# Antibody substitutions against a helix-turn-helix protein

A tryptophan, set in the short loop between two helices, lay at the center of the site studied here. It belonged to the target, a helix-turn-helix protein from Paenibacillaceae, and the binder was an antibody Fv.

Target sequence: MKSWSEKKKELKSIDPKRMNELEAVAQLVNAIHQRRVELGWTQKELAVKVGLHQESIARIENGGSIPRLDTVFKLALALGMKLSLHGMEEAASASVG

Starting Fv: VH: QVQLVQSGAEVKKPGASVKVSCKAFGYTFTNYFIHWVRQAPGQGLEWVGNINISNGNTNYAQKFQGRVTMTRDTSISTAYMELSRLRSDDTAVYYCARFYIDDEGKEIWGQGTMVTVSS VL: DIQMTQSPSSVSASVGDRVTIACRASESIYLILNWYQQRPGKAPQLLIYAADFLQSGVPSRFSGSGSGTDFTLTINSLQPEDFATYYCQQLVRHPSTFGGGTKLEIK

Here is the predicted structure of the unmutated complex.
Amino acid sequence: MKSWSEKKKELKSIDPKRMNELEAVAQLVNAIHQRRVELGWTQKELAVKVGLHQESIARIENGGSIPRLDTVFKLALALGMKLSLHGMEEAASASVG
Amino acid sequence: QVQLVQSGAEVKKPGASVKVSCKAFGYTFTNYFIHWVRQAPGQGLEWVGNINISNGNTNYAQKFQGRVTMTRDTSISTAYMELSRLRSDDTAVYYCARFYIDDEGKEIWGQGTMVTVSS
Amino acid sequence: DIQMTQSPSSVSASVGDRVTIACRASESIYLILNWYQQRPGKAPQLLIYAADFLQSGVPSRFSGSGSGTDFTLTINSLQPEDFATYYCQQLVRHPSTFGGGTKLEIK
């Protein structure tokens, strides 16, 4: 049986860059979920609109799968959302004060 | 069972403020948005804004930005809309509505609160 | 703001008739359109959401169609309880906006 220290080391083997990617995906998926709730749509009806199974929407919203970019785009369009990228602002220039 | 119950009618003078309450019954209040919609006498429907009950985030129509504040008190399952610097053209019935639809639920609306603004 | 134009503003019809009501958006609202029924002195009631999904408990004589900018509510075989005012609503952008309404009256 591995020591607790060894188990912690293995859990921390996840690349910090990968963790940042997962956090960004989670925020995006949460925005999709909150938009669906705002509109009053069920997972089933959203799935019908985008041509997916309801289980796929459920898994994406609950964090059971990472959606493909084309799936994210389909979900966003169905919910009247835009995907956009912005350059990173210099945090020091924005927050110094 | 599942319903939204609003506070009673209000008569206000121009320049005053009004705070309308919307109490939820029969469902998990924090899982939903509450939308606020008004209707002037003899007129159509106008969206004022909404509030995400889970986190308190709001969206307001631009014409009300700076005059409207939407809040909630999750301990008593109640949403509020406060409109300040009232004008005669704010005279309307104000509705709250829950838009989220589940397998057994449907969109529900409060009964409306008449707000009259007169000199 | 997205303007929603309903037509006609009123229609007279008889029980059993088929009625269509149009709603046009000033820009694409995709499928994010609701239809409401409002009886005098009552709160609006949702009929159709996401352009074509019936709200629970709404009779199948109601149907919605359209996407983008042009949408239609159809009532097949009107019943006495269908005489009311009908509104469309877009939810794609804040502020959400409603059409001007269509009053359906008994001929």

All structures were modeled, so every effect on binding is a prediction rather than a measurement. HC and LC mark the antibody's heavy and light chains, with residues numbered sequentially along each. Every round was compared with the parent, the best design up to that point.

In the starting model, the heavy chain met target Gln34, Val37 and Glu38 on the first helix and reached the loop at Gly40 and Thr42. The light chain covered target Leu39 and Trp41 and extended along the next helix, from Glu45 to Lys49.

## Round 1: HC Phe33→Tyr + LC Ile32→Leu

Together, HC Phe33→Tyr + LC Ile32→Leu were predicted to be harmless. In CDR-H1, tyrosine lay against target Val37 and Glu38 as phenylalanine had. In CDR-L1, leucine kept isoleucine's contacts with target Leu39, Trp41 and Leu79. Both substitutions roughly preserved size and character. A new backbone hydrogen bond between HC Ile101 and target Gly40 brought no net advantage, and the parent was retained.

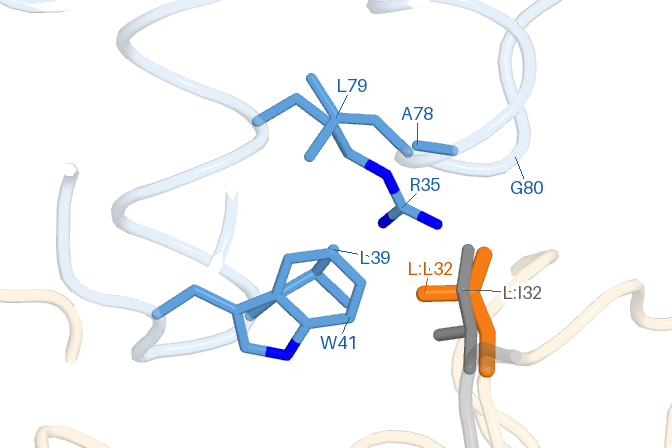
LC Ile32→Leu is shown with the old side chain gray, the new one orange, and target residues, including Leu39, Trp41 and Leu79, blue. In every panel, a dashed line is a polar contact in that particular model; the description keeps to bonds found in a majority of the models.

## Round 2: HC Tyr100→Phe + HC Ile101→Val

Predicted affinity held steady with HC Tyr100→Phe + HC Ile101→Val in CDR-H3. Tyrosine had only grazed the target, whereas phenylalanine rested on target Thr42 and formed a backbone-to-backbone hydrogen bond with Trp41. At HC position 101, contact shifted from target Gly40 and Thr42 to Val37. Neither substitution was kept.

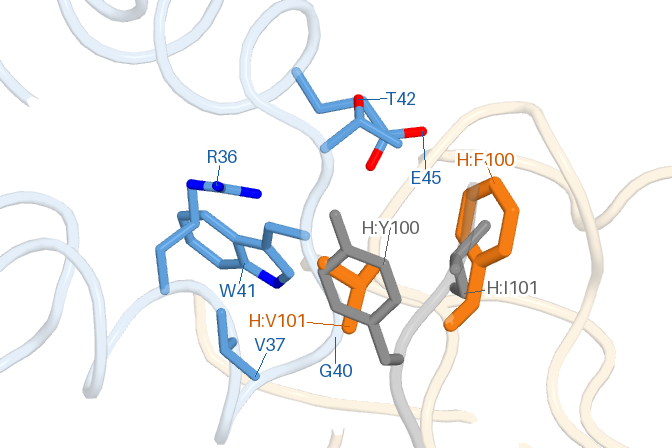
HC Tyr100→Phe + HC Ile101→Val appear beside target Val37, Gly40, Trp41 and Thr42.

## Round 3: LC His94→Tyr

The calculation disfavored LC His94→Tyr. This CDR-L3 histidine had hydrogen-bonded to target Glu38, and the longer tyrosine may have suited that space less well. The variant could not be placed reliably on the target, leaving its contacts unknown. Histidine stayed.

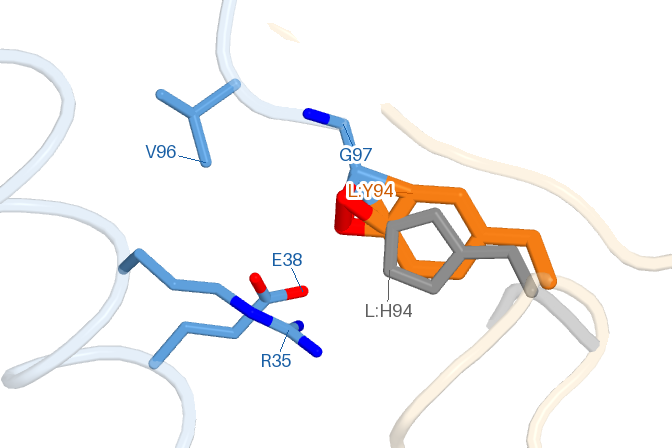
LC His94→Tyr is drawn near target Arg35 and Glu38.

## Round 4: HC His35→Gly

The HC His35→Gly variant was predicted to bind more weakly. In the parent, this CDR-H1 histidine made a hydrogen bond to the backbone of target Glu38. Glycine has no side chain to span that distance, a likely reason for the loss, although the variant's bound position was uncertain. It was set aside.

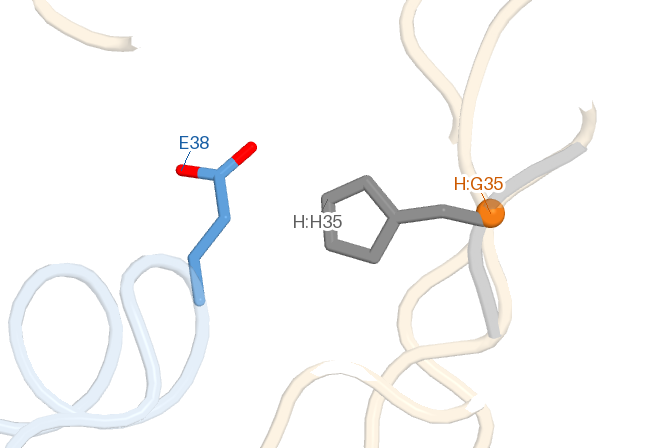
HC His35→Gly is shown with target Glu38.

## Round 5: LC Ile32→Phe

With LC Ile32→Phe, predicted affinity fell sharply. Isoleucine had fitted against the hydrophobic cluster of target Leu39, Trp41 and Leu79. No dependable complex emerged for phenylalanine, but the tolerance of leucine in round 1 suggested that the cluster had room for a medium aliphatic side chain and too little for a ring. The parent stood.

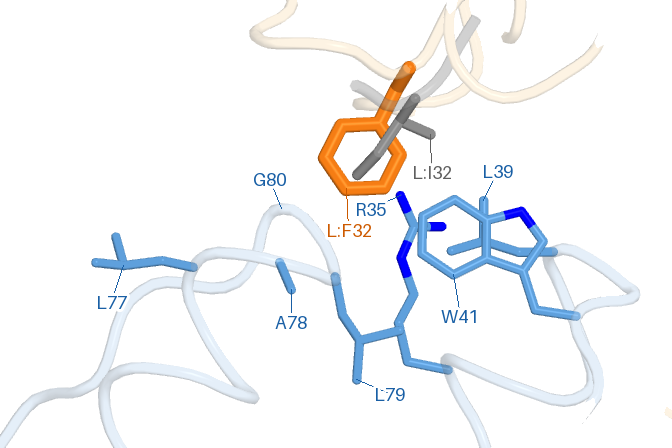
LC Ile32→Phe appears with target Leu39, Trp41, Leu79 and their neighbors.

## Round 6: HC Phe33→Leu

HC Phe33→Leu was strongly disfavored by the calculation and was dropped. The ring had covered target Val37 and Glu38, and with leucine the model settled on no convincing arrangement. Since leucine is also nonpolar, hydrophobicity alone seemed insufficient; the broad, flat face shared by phenylalanine and tyrosine probably mattered.

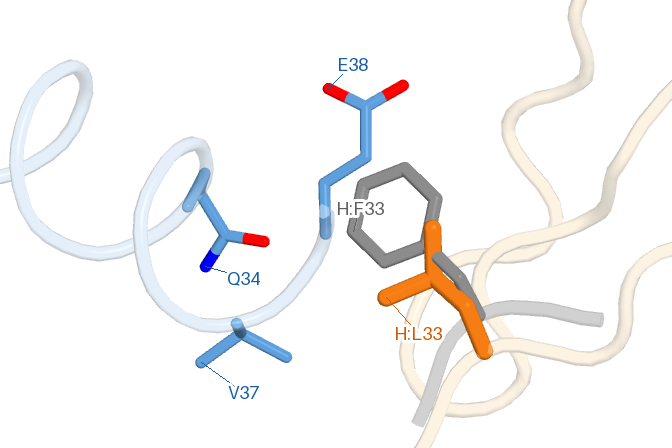
HC Phe33→Leu is drawn beside target Gln34, Val37 and Glu38.

## Round 7: LC Tyr49→Asn

Predicted affinity rose with LC Tyr49→Asn, at a framework position just before CDR-L2. Tyrosine had leaned on target Trp41 and Glu45 and hydrogen-bonded to the latter. Asparagine gave up that packing, kept a hydrogen bond to Glu45 and added one to the backbone of target Gly40.

Loops often expose backbone groups that a helix would satisfy internally, and the compact amide appeared better placed than the bulky ring to pair with one. This variant became the parent.

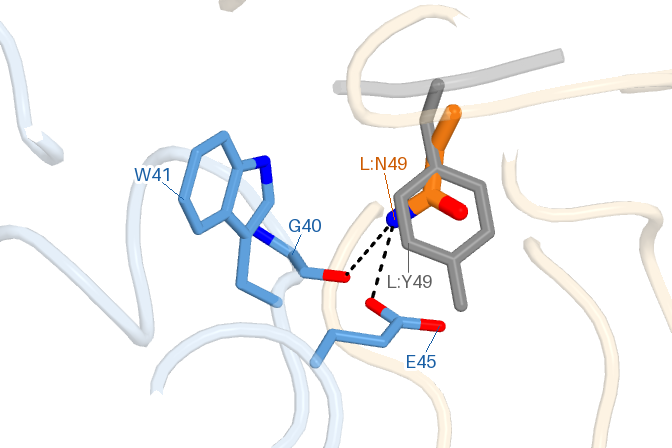
LC Tyr49→Asn is shown with target Gly40, Trp41 and Glu45.

## Round 8: HC Ser54→Gly

The calculation was indifferent to HC Ser54→Gly. This CDR-H2 serine had merely brushed target Gln34, and glycine made no lasting contact. A side chain so peripheral apparently contributed little, and the parent remained unchanged.

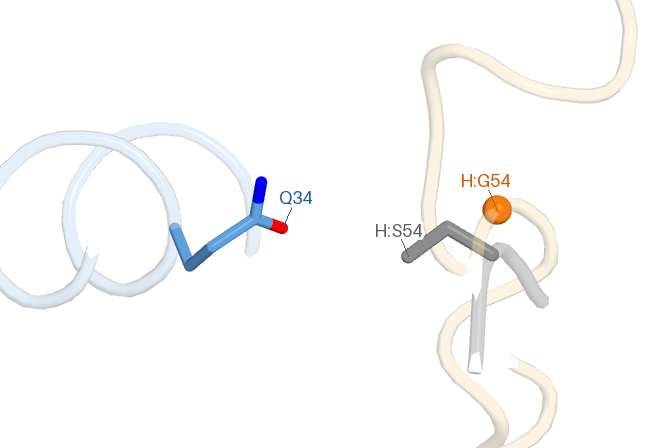
HC Ser54→Gly appears near target Gln34.

## Round 9: HC Phe33→Thr

HC Phe33→Thr was predicted to be harmful and was not adopted. Small, branched threonine presumably could not cover target Val37 and Glu38 as the ring had. Without a trustworthy model of the variant, it remained unclear why the penalty was milder than leucine's.

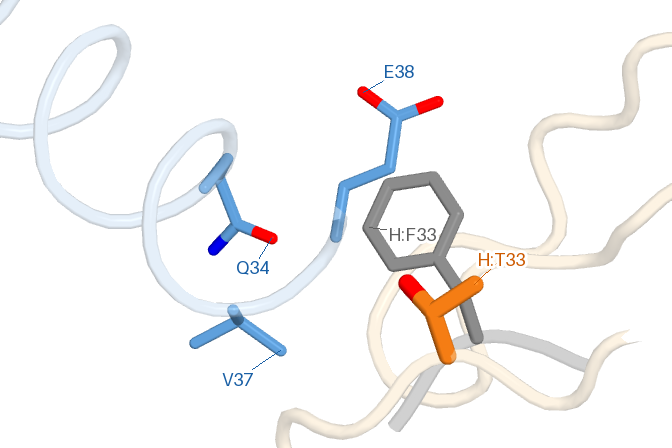
HC Phe33→Thr is shown alongside target Gln34, Val37 and Glu38.

## Round 10: LC Val92→Leu

LC Val92→Leu left predicted affinity about where it was. This CDR-L3 position hydrogen-bonded to target Arg35 through its own backbone, and the bond survived the change of side chain. Leucine also reached target Gly80, to no evident benefit, so valine was kept.

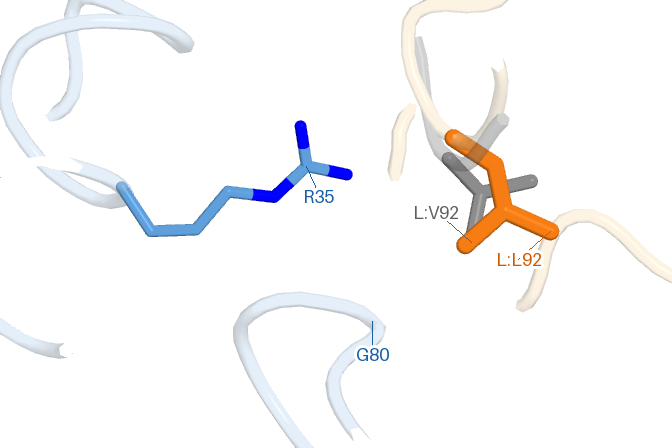
LC Val92→Leu is drawn with target Arg35 and Gly80.

## Round 11: LC His94→Tyr

Tried on the parent carrying LC Asn49, LC His94→Tyr was again predicted to weaken binding. This time the contacts could be read: tyrosine preserved a hydrogen bond to target Glu38 and also pressed against that residue. They did not explain the loss, and showed that added contact need not improve a prediction. The substitution was rejected.

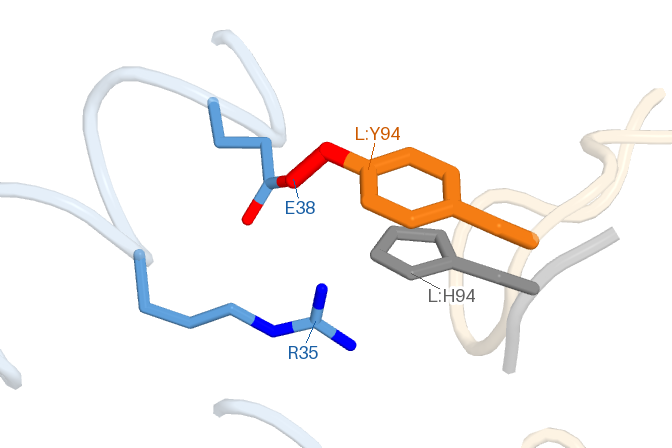
LC His94→Tyr appears beside target Arg35 and Glu38.

## Round 12: LC Ala50→Trp

The LC Ala50→Trp variant was predicted to bind far more weakly. In CDR-L2, alanine had nestled against target Trp41 while its backbone hydrogen-bonded to target Lys49. So close an approach probably left no space for an indole, though the variant's placement was too uncertain to confirm a clash. Alanine remained.

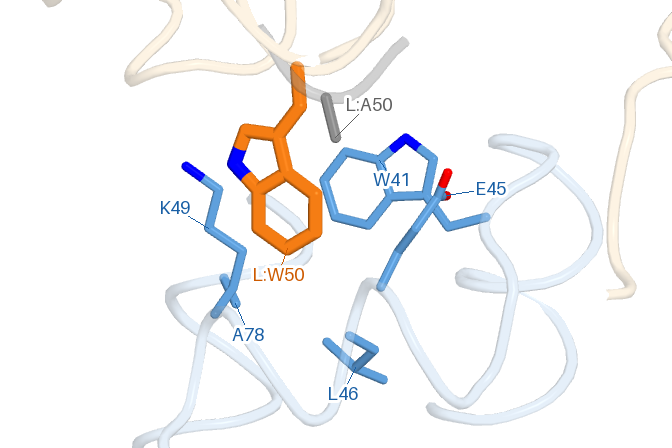
LC Ala50→Trp is shown among target Trp41, Glu45, Leu46, Lys49 and Ala78.

## Round 13: HC Phe33→Lys

Predicted affinity fell steeply with HC Phe33→Lys, and the parent was retained. A flexible, charged chain replaced the ring that had lain over target Val37 and Glu38. Lysine might in principle pair with the glutamate, but no credible complex supported this. Opposite charge seemed a poor replacement for aromatic packing.

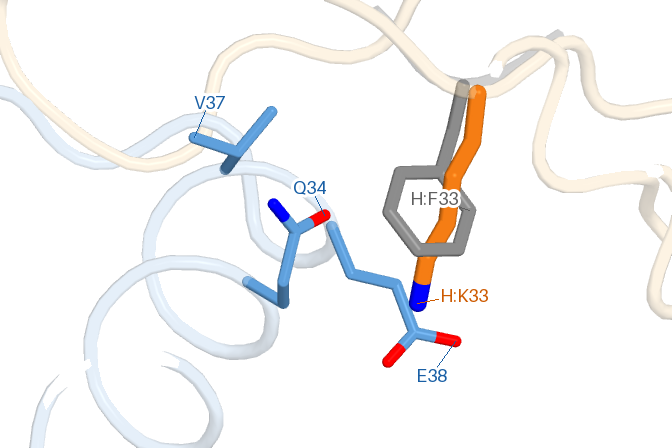
The HC Phe33→Lys variant is laid onto the parent's pose beside target Gln34, Val37 and Glu38.

## Round 14: HC Phe99→Lys

The calculation favored HC Phe99→Lys, which was carried forward. In CDR-H3, phenylalanine had made only glancing contact with target Glu38 and Gly40, whereas lysine settled against target Leu39 and Gly40. No salt bridge appeared, so the benefit may have come from a flexible chain following the turn more closely than a rigid ring. The same exchange thus had opposite predicted effects at HC positions 33 and 99.

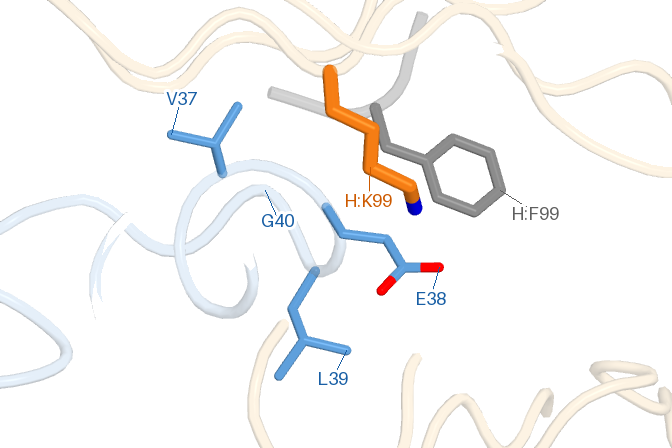
HC Phe99→Lys is drawn with target Val37, Glu38, Leu39 and Gly40.

## Round 15: HC Asn52→Pro + HC Tyr100→Asp

The variant with HC Asn52→Pro + HC Tyr100→Asp was predicted to bind more tightly and became the parent. In CDR-H2, proline lost asparagine's hydrogen bond to target Gln34 and only skimmed that residue. In CDR-H3, tyrosine had by now lacked any persistent contact, and aspartate lightly touched target Gly40, Trp41 and Thr42.

The clearer gain lay elsewhere: HC Asp103 now hydrogen-bonded to target Thr42 and rested against Lys44. The pair may have acted indirectly by repositioning CDR-H3, but neither substitution was tested alone, so neither could be given the credit.

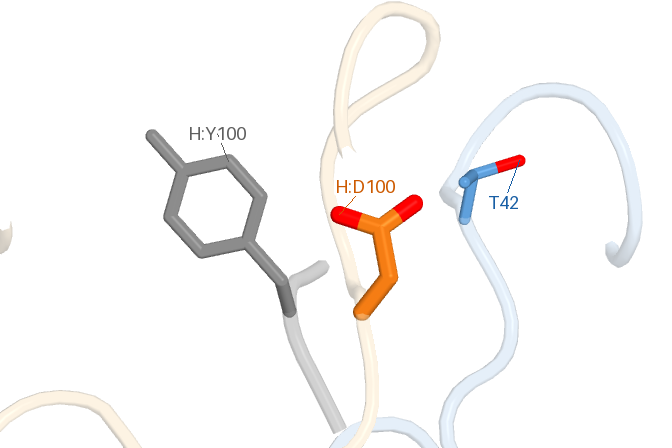
HC Tyr100→Asp appears with target Thr42.

## Round 16: HC Ile101→Val + LC His94→Tyr

The combination HC Ile101→Val + LC His94→Tyr was predicted to be harmful and was discarded. Valine kept isoleucine's contact with target Val37 and added Gly40 and Trp41, while tyrosine again retained the hydrogen bond to target Glu38 and lay against it. These contacts offered no explanation. Tyrosine was the likelier cause, having been disfavored by itself in earlier rounds.

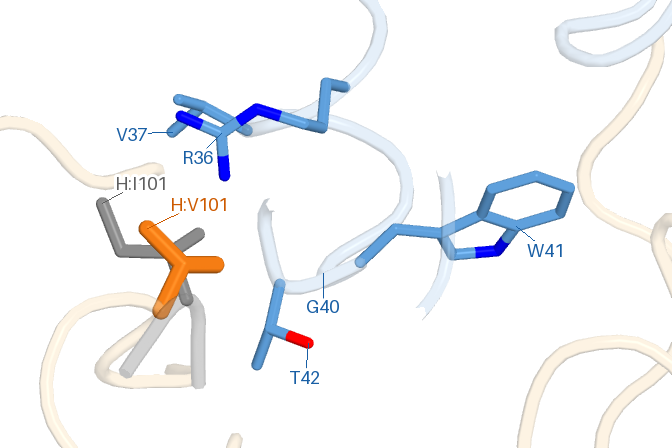
HC Ile101→Val is shown near target Val37, Gly40 and Trp41.

## Round 17: HC Phe33→Gln

HC Phe33→Gln brought a large fall in predicted affinity. In this parent the ring spanned target Gln34, Val37 and Glu38, but glutamine reached only Glu38. The hydrogen bonds from HC His35 and HC Asn50 to that glutamate also vanished, as did the contact between HC Lys99 and target Leu39. Phenylalanine, which was kept, therefore seemed to help hold neighboring contacts in register.

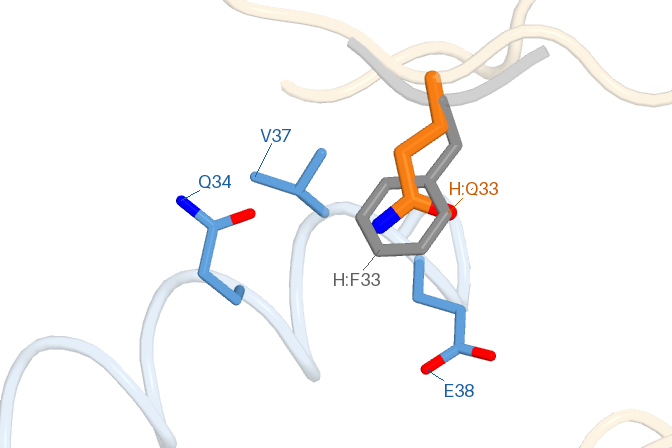
HC Phe33→Gln is drawn next to target Gln34, Val37 and Glu38.

## Round 18: LC Phe53→Lys

The calculation strongly disfavored LC Phe53→Lys. This CDR-L2 ring had stretched across target Glu45, Val48 and Lys49. Lysine contacted only Glu45, forming a salt bridge, while hydrogen bonds were lost between LC Asn49 and target Gly40 and between LC Ala50 and target Lys49. An ion pair competing with water probably could not repay those losses, and the parent stood.

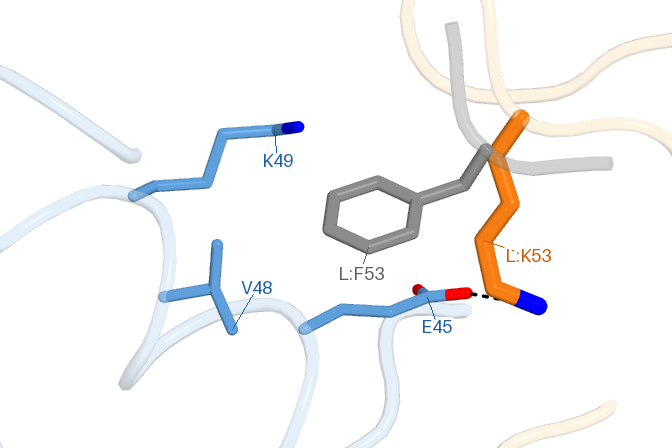
LC Phe53→Lys appears alongside target Glu45, Val48 and Lys49.

## HC Asn52→Pro + HC Phe99→Lys + HC Tyr100→Asp + LC Tyr49→Asn

The best design of the series carried the substitutions from rounds 7, 14 and 15. It was predicted to bind far more tightly than the starting Fv, and its interface was modeled with confidence.

Final Fv: VH: QVQLVQSGAEVKKPGASVKVSCKAFGYTFTNYFIHWVRQAPGQGLEWVGNIPISNGNTNYAQKFQGRVTMTRDTSISTAYMELSRLRSDDTAVYYCARKDIDDEGKEIWGQGTMVTVSS VL: DIQMTQSPSSVSASVGDRVTIACRASESIYLILNWYQQRPGKAPQLLINAADFLQSGVPSRFSGSGSGTDFTLTINSLQPEDFATYYCQQLVRHPSTFGGGTKLEIK

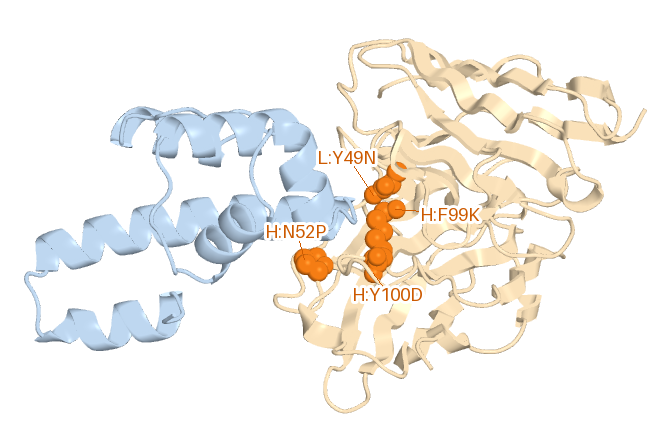
The whole final complex is shown with the target pale blue, the antibody pale orange, and side chains differing from the start as orange spheres.

## What this target asked of a binder

The predictions favored an aromatic face on each helix: HC Phe33 over target Gln34, Val37 and Glu38, and LC Phe53 over target Glu45, Val48 and Lys49. Between them, around target Trp41, they preferred a medium aliphatic residue at LC position 32 and a small one at LC position 50.

Compact polar side chains were favored for hydrogen bonding. HC His35, HC Asn50 and LC His94 surrounded target Glu38, while LC Asn49 linked target Gly40 and Glu45. Along the turn, the calculation preferred flexible HC Lys99 and the pairing of HC Pro52 with HC Asp100, which came with HC Asp103 reaching target Thr42. A salt bridge from LC Asp52 to target Lys49 was also present but went untested.

The changes predicted to be worth avoiding were trading either helix-facing ring for a nonaromatic residue, even one of complementary charge; placing large rings at LC positions 32 or 50; removing the HC His35 side chain; and putting tyrosine at LC position 94.